# Fitting a helical minibinder to a recombinase family protein

An oily protein surface poses a particular chemical problem: it offers few hydrogen bonds to steer a partner, so recognition depends heavily on shape. Our target, a recombinase family protein from Gammaproteobacteria, presents such a site, a helical stretch rich in methionine with a more polar strand and loop beside it.

Target sequence: MSAQIGYIRVSSVLQNTERQLLNVELDKIFEDKCSGKDTERPALKQLLEYAREGDVVHCHDISRMARNTEDLLRLVKDFNADGITLKFHKENFIFDGTNNPMQQLMLTMLGGIYQFERTMNWFN

The starting binder has 65 residues and forms two helices joined by a loop.

Starting binder sequence: MSELEIELEQLTSLIQMIENIYKKGKKRGAPEEALEILKSYIDELEKGKREPEHELEKEEKKENQ

Folding the sequences together gives this model.
């Protein structure tokens, strides 16, 4: 039976009152309290160790989980390699590792964006 | 939400992401050739919205009959 897992990130300064994933039925929630640029994500690391093949990970939007385009592509690769589906509710992006045409289009465009950013040296 | 509406939201989100990168690149003086590539991505995605939009309009007409 697959688990529905939530990942939430809030800034300790400004976003403690914002509710994420309010209408999603979740079995477990992992939360980080840090800025979007912080490299330390202990709850995300714990989520990656907890999740199993067939599980679905829910996040409100890309900026809650990924710091940049490179980070997003790496996270999608890591989750999908373990058979875990990643869903971003604001963008309606779903990455389950299949050859779904919309997923392939999204990955192709994200790859192009990443290469553009790399050419412009915008990683920091 | 219908499959067509989901597809349109996904395309719209991709367009918005690329537009943000385009604007950032233009402000920072990215080469015109590189900016044209990003613009071509936007144009292609906008074209990809035409068929789902047309099909959704047909569904709405049937519901109103």
């Amino acid at each position: 039976m697959s688990a529905q897992i939530g990942y939430i990130r809030v800034s300790s300064v400004l976003q403690n009152t914002e509710r994420q994933l309010l209408n999603v039925e979740l079995d477990k929630i992992f939360e980080d309290k840090c800025s979007g640029k912080d490299t330390e994500r202990p709850a995300l690391k714990q989520l990656l160790e907890y999740a199993r093949e067939g599980d679905v990970v829910h996040c409100h939007d890309i900026s809650r989980m990924a710091r940049n385009t490179e980070d997003l592509l790496r996270l999608v690769k890591d989750f999908n390699a373990d058979g875990i589906t990643l869903k971003f509710h604001k963008e309606n992006f779903i990455f389950d590792g299949t050859n779904n045409p919309m997923q392939q289009l999204m990955l192709t465009m994200l790859g192009g964006i990443y290469q553009f950013e790399r050419t412009m040296n915008w990683f920091n | 939400m219908s499959e067509l509406e989901i597809e349109l939201e996904q395309l719209t989100s991709l367009i918005q992401m690329i537009e943000n990168i385009y604007k950032k690149g233009k402000k920072r003086g990215a080469p015109e050739e590189a900016l044209e590539i990003l613009k071509s991505y936007i144009d292609e995605l906008e074209k990809g919205k035409r068929e789902p939009e047309h099909e959704l309009e047909k569904e709405e007409k049937k519901e109103n009959q």

Every structure and binding effect described here is computed, and none is measured. Each round mutates the running best, and its mutations are carried forward only if the prediction improves.

## The first helix and the target's strand

In round 1, under Gln10 to Arg, predicted affinity for the target goes down sharply. The binder's Gln10 hydrogen-bonds to the backbone of target Asn92 and rests against that residue and Met102. With arginine, the binder has no reliable placement. A longer, charged side chain probably cannot reproduce the neutral amide's fit.

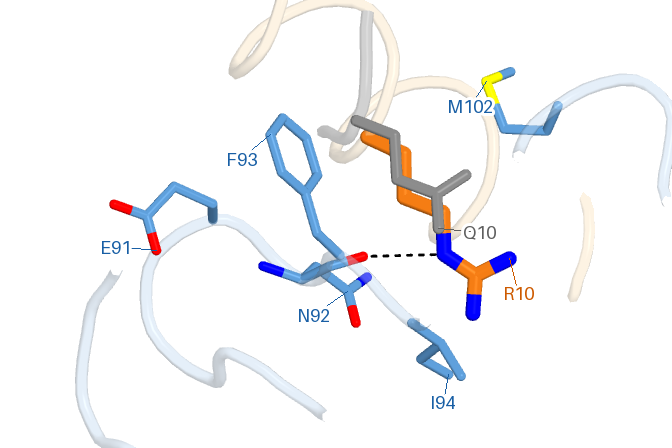
Gln10 to Arg near target Asn92 and Met102, with the old side chain gray, the new one orange and target residues blue. The close-ups each come from a single predicted structure, whose polar contacts are dashed; the text counts only contacts that most of the models share.

Round 2 brings Glu7 to Arg and Glu9 to Met, and the binder is predicted to end up binding worse. Glu7 lies against target Met102, whereas arginine finds no lasting partner. Methionine still touches target Asn92 but cannot keep Glu9's hydrogen bond to it. Either change could be responsible.

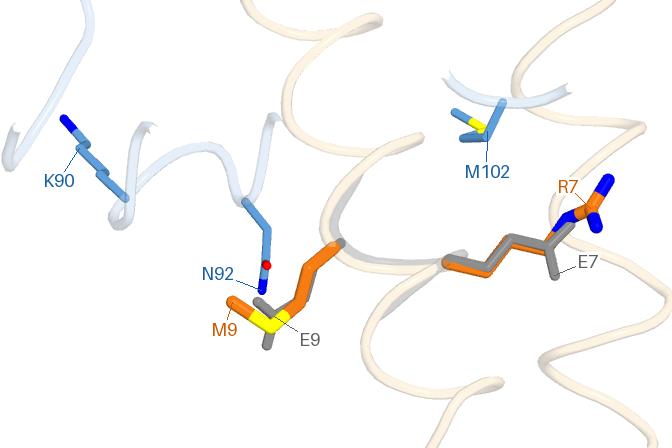
Glu7 to Arg and Glu9 to Met, with target Lys90, Asn92 and Met102.

## Across the target's helical face

Round 3 places Gln16 to Glu and Tyr41 to Ser in the binder, likely making it a poorer binder than the running best. Position 16 has no stable contact in either form. Tyr41, on the second helix, covers target Met109 and Gly112, and serine reaches neither. That lost cover is a plausible cause, although the added negative charge could also matter.

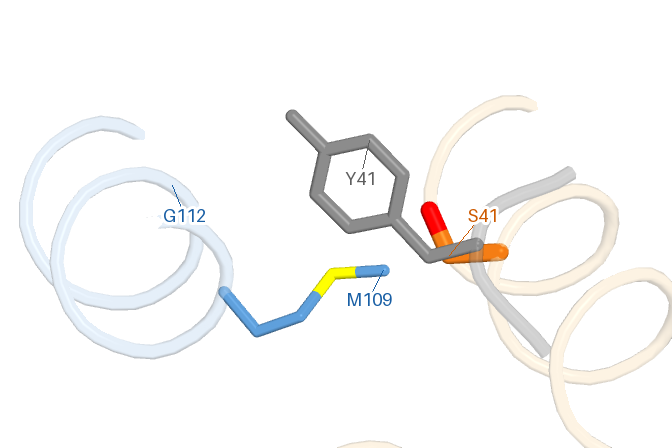
Tyr41 to Ser beside target Met109 and Gly112.

In round 4, the Ile18 to Pro variant loses much of its predicted affinity. Ile18 meets target Ile113 in a hydrophobic pairing, and with proline no dependable complex emerges. Proline lacks the backbone NH needed for helical hydrogen bonding, so it probably distorts the first helix as well as removing that contact.

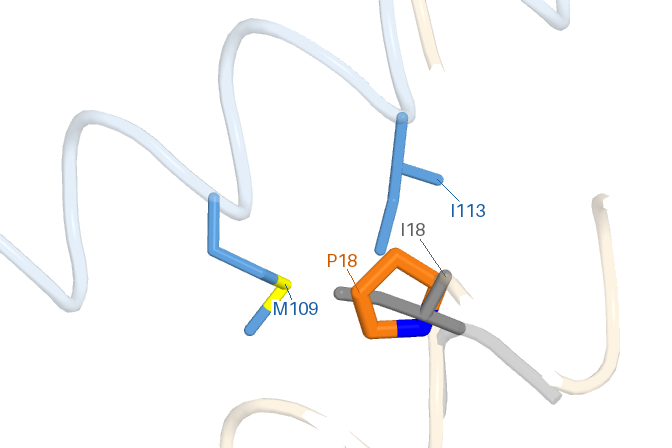
Ile18 to Pro, with target Met109 and Ile113.

Round 5 tries Ala34 to Pro, and predicted binding improves. Both side chains sit against target Phe116, so the contacts alone do not explain the gain. Position 34 lies near the start of the second helix, where proline is more easily accommodated and may stiffen the exit from the loop. Pro34 is carried forward.

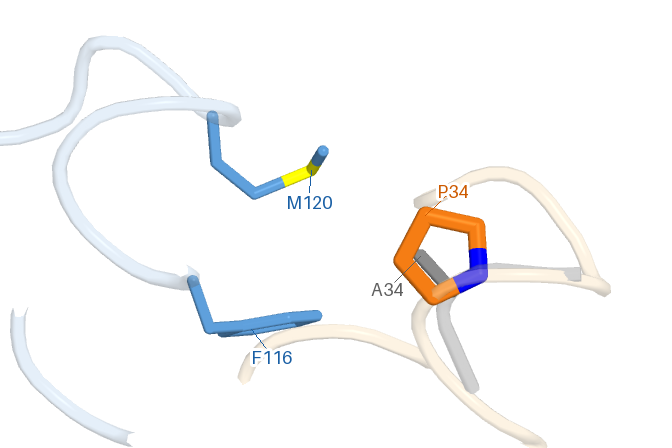
Ala34 to Pro near target Phe116 and Met120.

Under Leu45 to Lys in round 6, modelled affinity falls steeply. The binder's Leu45 nestles against target Leu105 and Met109, while the lysine variant has no trustworthy bound position. Burying a charge there would mean shedding water without gaining a polar partner, a likely source of the penalty.

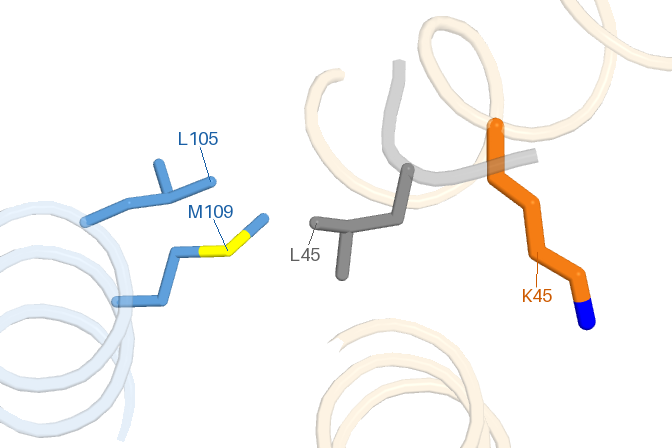
Leu45 to Lys, with target Leu105 and Met109.

Round 7 pairs Ile6 to Gly with Tyr41 to Phe, and the binder is expected to bind far worse. Position 6 only grazes target Asn92 either way, while Phe41 keeps target Met109 but loses Gly112. Elsewhere, binder Ala30 gains target Met120, and Gln10 loses the contact it makes with target Phe93 in the running best. Glycine may loosen the first helix, or the missing hydroxyl may matter; this round cannot separate them.

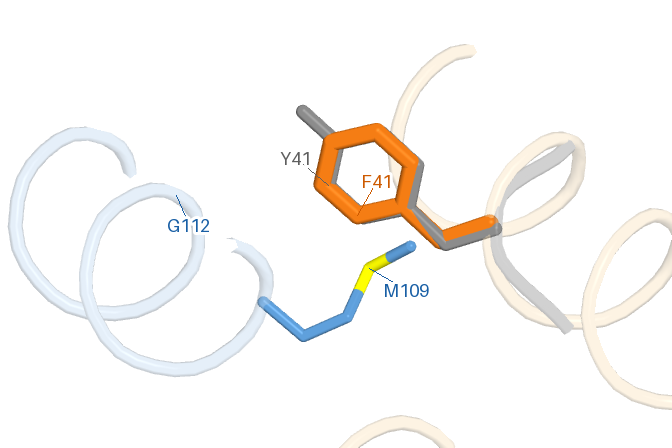
Tyr41 to Phe beside target Met109 and Gly112.

## Along the first helix

Round 8 makes Ser13 to Ala, likely leaving the binder on par with the running best. Serine hydrogen-bonds to the backbone of target Glu91. Alanine gives up that bond but stays against target Glu91 and Phe93, suggesting that a small side chain suffices. With no gain, Ser13 stays.

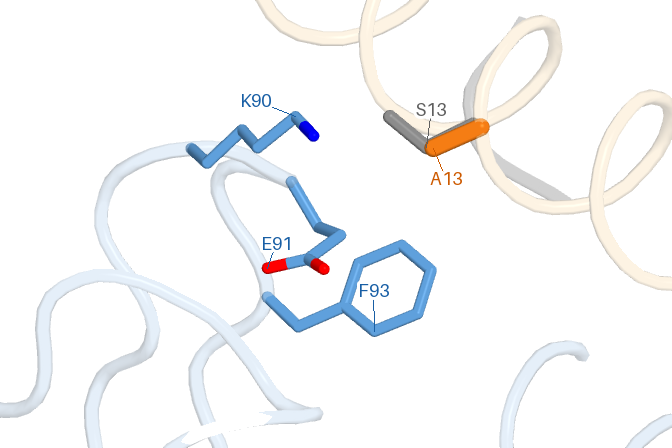
Ser13 to Ala, with target Lys90, Glu91 and Phe93.

In round 9, the variant with Gln10 to Trp and Ile18 to Leu suffers a large predicted loss of affinity. Gln10 bonds to the target's Asn92 backbone and touches Phe93 and Met102, while Ile18 spans target Met109 and Ile113. The variant yields no credible complex. Given round 1, replacing glutamine with something bulky is the natural suspect, but leucine's different branching may contribute.

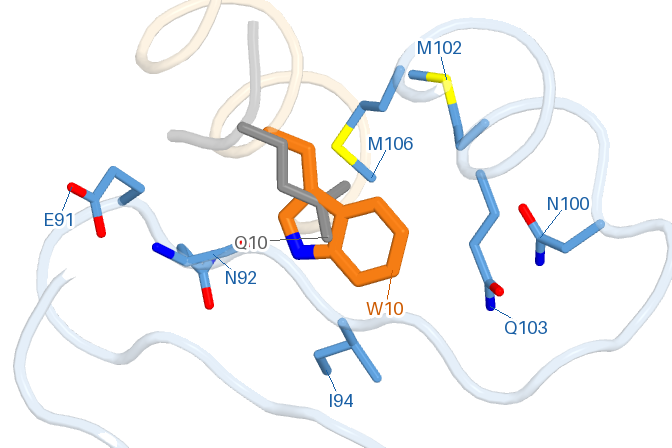
Gln10 to Trp among target residues including Glu91, Asn92, Met102 and Met106.

Round 10 combines Leu11 to Tyr with Ile21 to Ala, and computed binding improves. Tyrosine keeps leucine's contact with target Met102 and extends to Leu105. Alanine merely brushes target Ile113 and Phe116, which isoleucine presses against. Binder Met17 also picks up target Leu110, and Ala30 meets Met120. Adding bulk at one point and trimming it at another may seat the helix better, though neither mutation is tested alone. Both are kept.

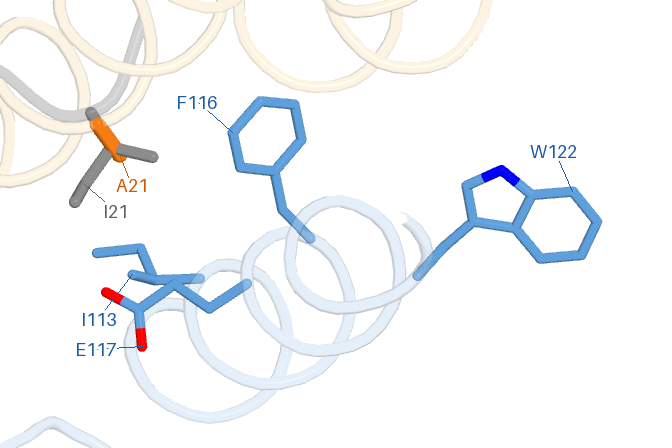
Ile21 to Ala, with target Ile113, Phe116, Glu117 and Trp122.

## Around target Phe93 and Met109

Under Glu9 to Ala and Tyr41 to Asn in round 11, predicted affinity goes up. Ala9 loses the hydrogen bond to target Asn92 and only skims it and Glu91. Asn41 keeps target Met109 but releases Gly112. New contacts join binder Arg28 to target Met120, Pro34 to Thr119, and Glu44 to Met109, suggesting that the binder settles differently. Both mutations are carried forward and share the credit. Evidently neither Glu9's bond nor an aromatic ring at 41 is essential.

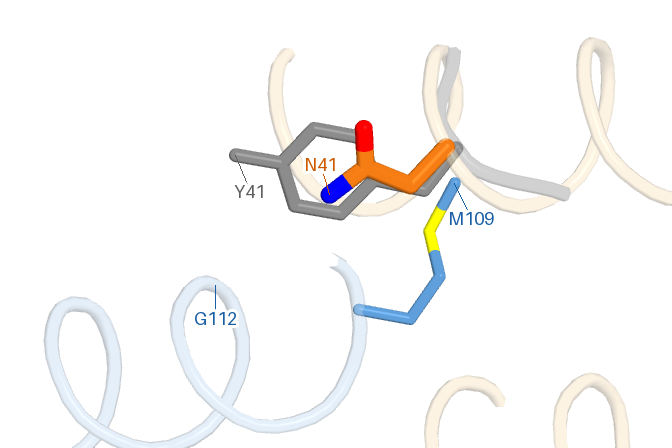
Tyr41 to Asn beside target Met109 and Gly112.

With Ser13 to Arg and Met17 to Trp in round 12, the binder ends up binding much worse in the model. Arg13 retains target Glu91 and Phe93 but brings its positive charge close to target Lys90. Trp17 keeps methionine's partners, target Ile62, Phe93 and Leu110, and adds Leu72 and Ile113. More contact need not mean a better fit: repulsion, crowding by the rigid ring, or both may outweigh it.

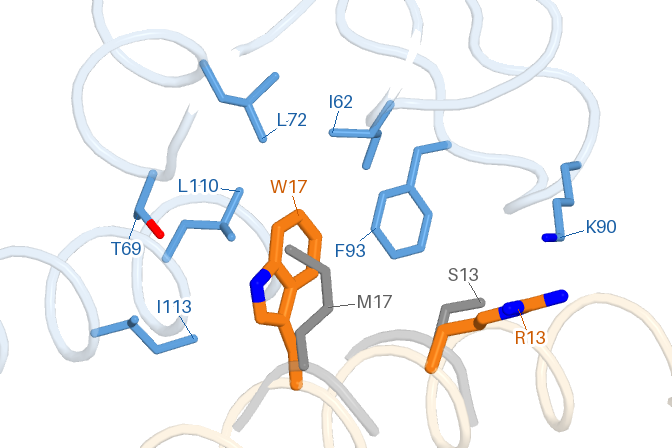
Ser13 to Arg and Met17 to Trp, with target residues including Ile62, Lys90, Phe93 and Leu110.

Round 13 introduces Asn41 to Ile, likely giving a far poorer binder than the running best. Both residues touch target Met109, but with isoleucine, binder Glu44 and Leu45 lose that methionine and Pro34 loses target Thr119. On the first helix, Leu14 gains target Leu105 and Met109, and Ala21 gains Phe116. The branched side chain may tip the binder away from its second helix. Hydrophobicity alone is a poor guide at this position.

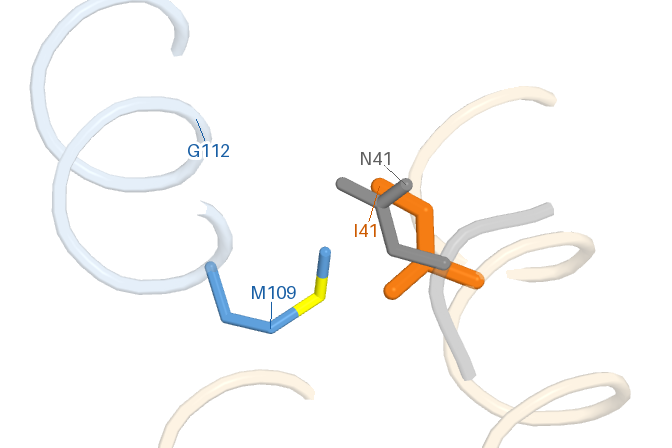
Asn41 to Ile beside target Met109 and Gly112.

## The binder's loop and outer positions

In round 14, the variant with Lys26 to Arg and Lys47 to Arg keeps roughly its predicted affinity. Neither position holds a lasting target contact before or after, and both keep their charge, which probably explains the indifference. The lysines stay.

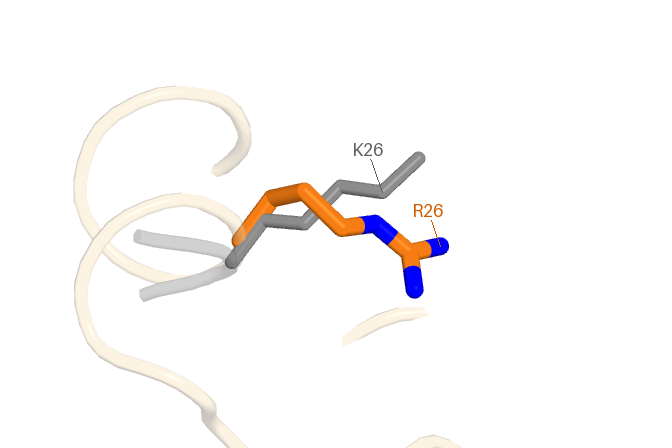
Lys26 to Arg, with no target residue close enough to be drawn.

Round 15 tests Pro31 to Phe with Leu38 to Ser, and modelled binding deteriorates severely. Pro31, in the binder's loop, leans on target Phe123, and Leu38 on target Phe116. The variant has no convincing docked arrangement. Losing proline may relax the loop, while small, polar serine offers little to an aromatic ring; either could be decisive.

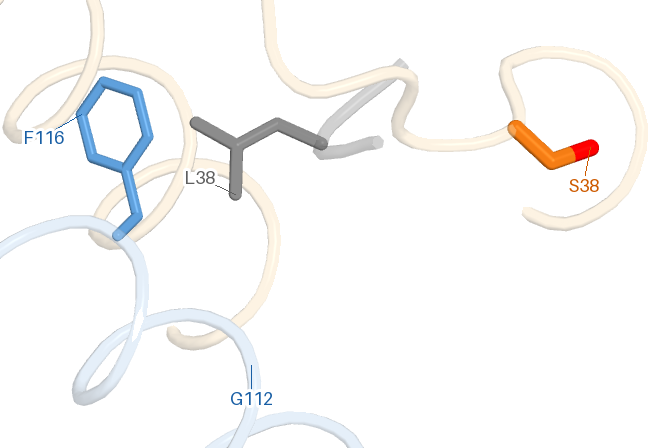
Leu38 to Ser near target Gly112 and Phe116, with the variant laid onto the earlier design's pose.

Under Ile6 to Arg in round 16, predicted affinity holds steady. Isoleucine scarcely reaches target Asn92 and arginine makes no persistent contact, so this position seems to contribute little directly. Ile6 stays.

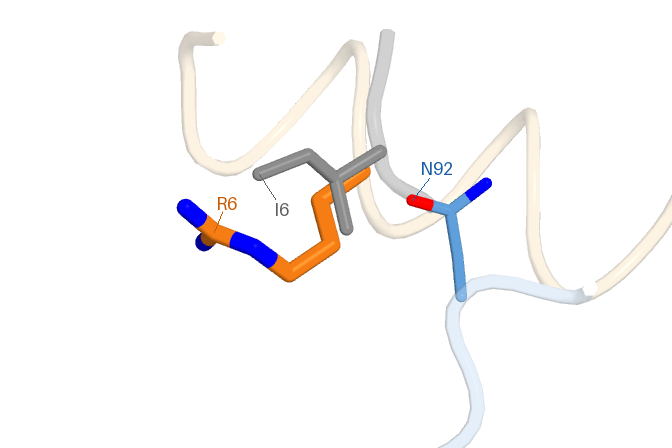
Ile6 to Arg near target Asn92.

## The whole interface

The best design overall comes from round 11 and carries Glu9 to Ala, Leu11 to Tyr, Ile21 to Ala, Ala34 to Pro and Tyr41 to Asn. It is predicted to bind far better than the start, with a confidently modelled interface.

Final binder sequence: MSELEIELAQYTSLIQMIENAYKKGKKRGAPEEPLEILKSNIDELEKGKREPEHELEKEEKKENQ

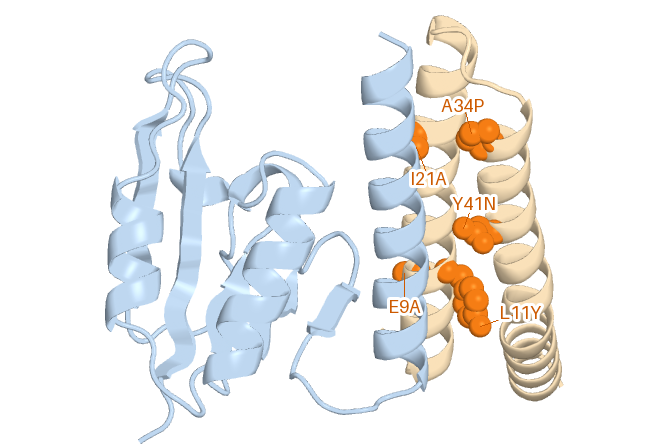
The final complex, with the target pale blue, the binder pale orange and side chains that differ from the start as orange spheres.

The predictions favor a broad nonpolar face with a well-placed polar anchor. On the binder's first helix, Gln10 supplies that anchor to the target's Asn92 backbone, and position 13 suits a small residue. Tyr11, Leu14, Met17 and Ile18 cover the target's hydrophobic surface, including Phe93, Met102, Met106 and Ile113. Small alanines at 9 and 21 accompany gains, though only in pairs of mutations.

Further along the binder, Pro31 meets target Phe123, Pro34, Leu35 and Leu38 gather around Phe116, and Leu45 covers Leu105 and Met109. Beside that methionine, the model prefers compact, polar Asn41 to isoleucine.

The predictions argue against arginine at binder position 10, lysine at 45 and proline in the middle of the first helix. Paired mutations also suggest caution with positive charge near target Lys90, bulky rings at binder positions 10 and 17, and removing the nonpolar cover from target Phe116.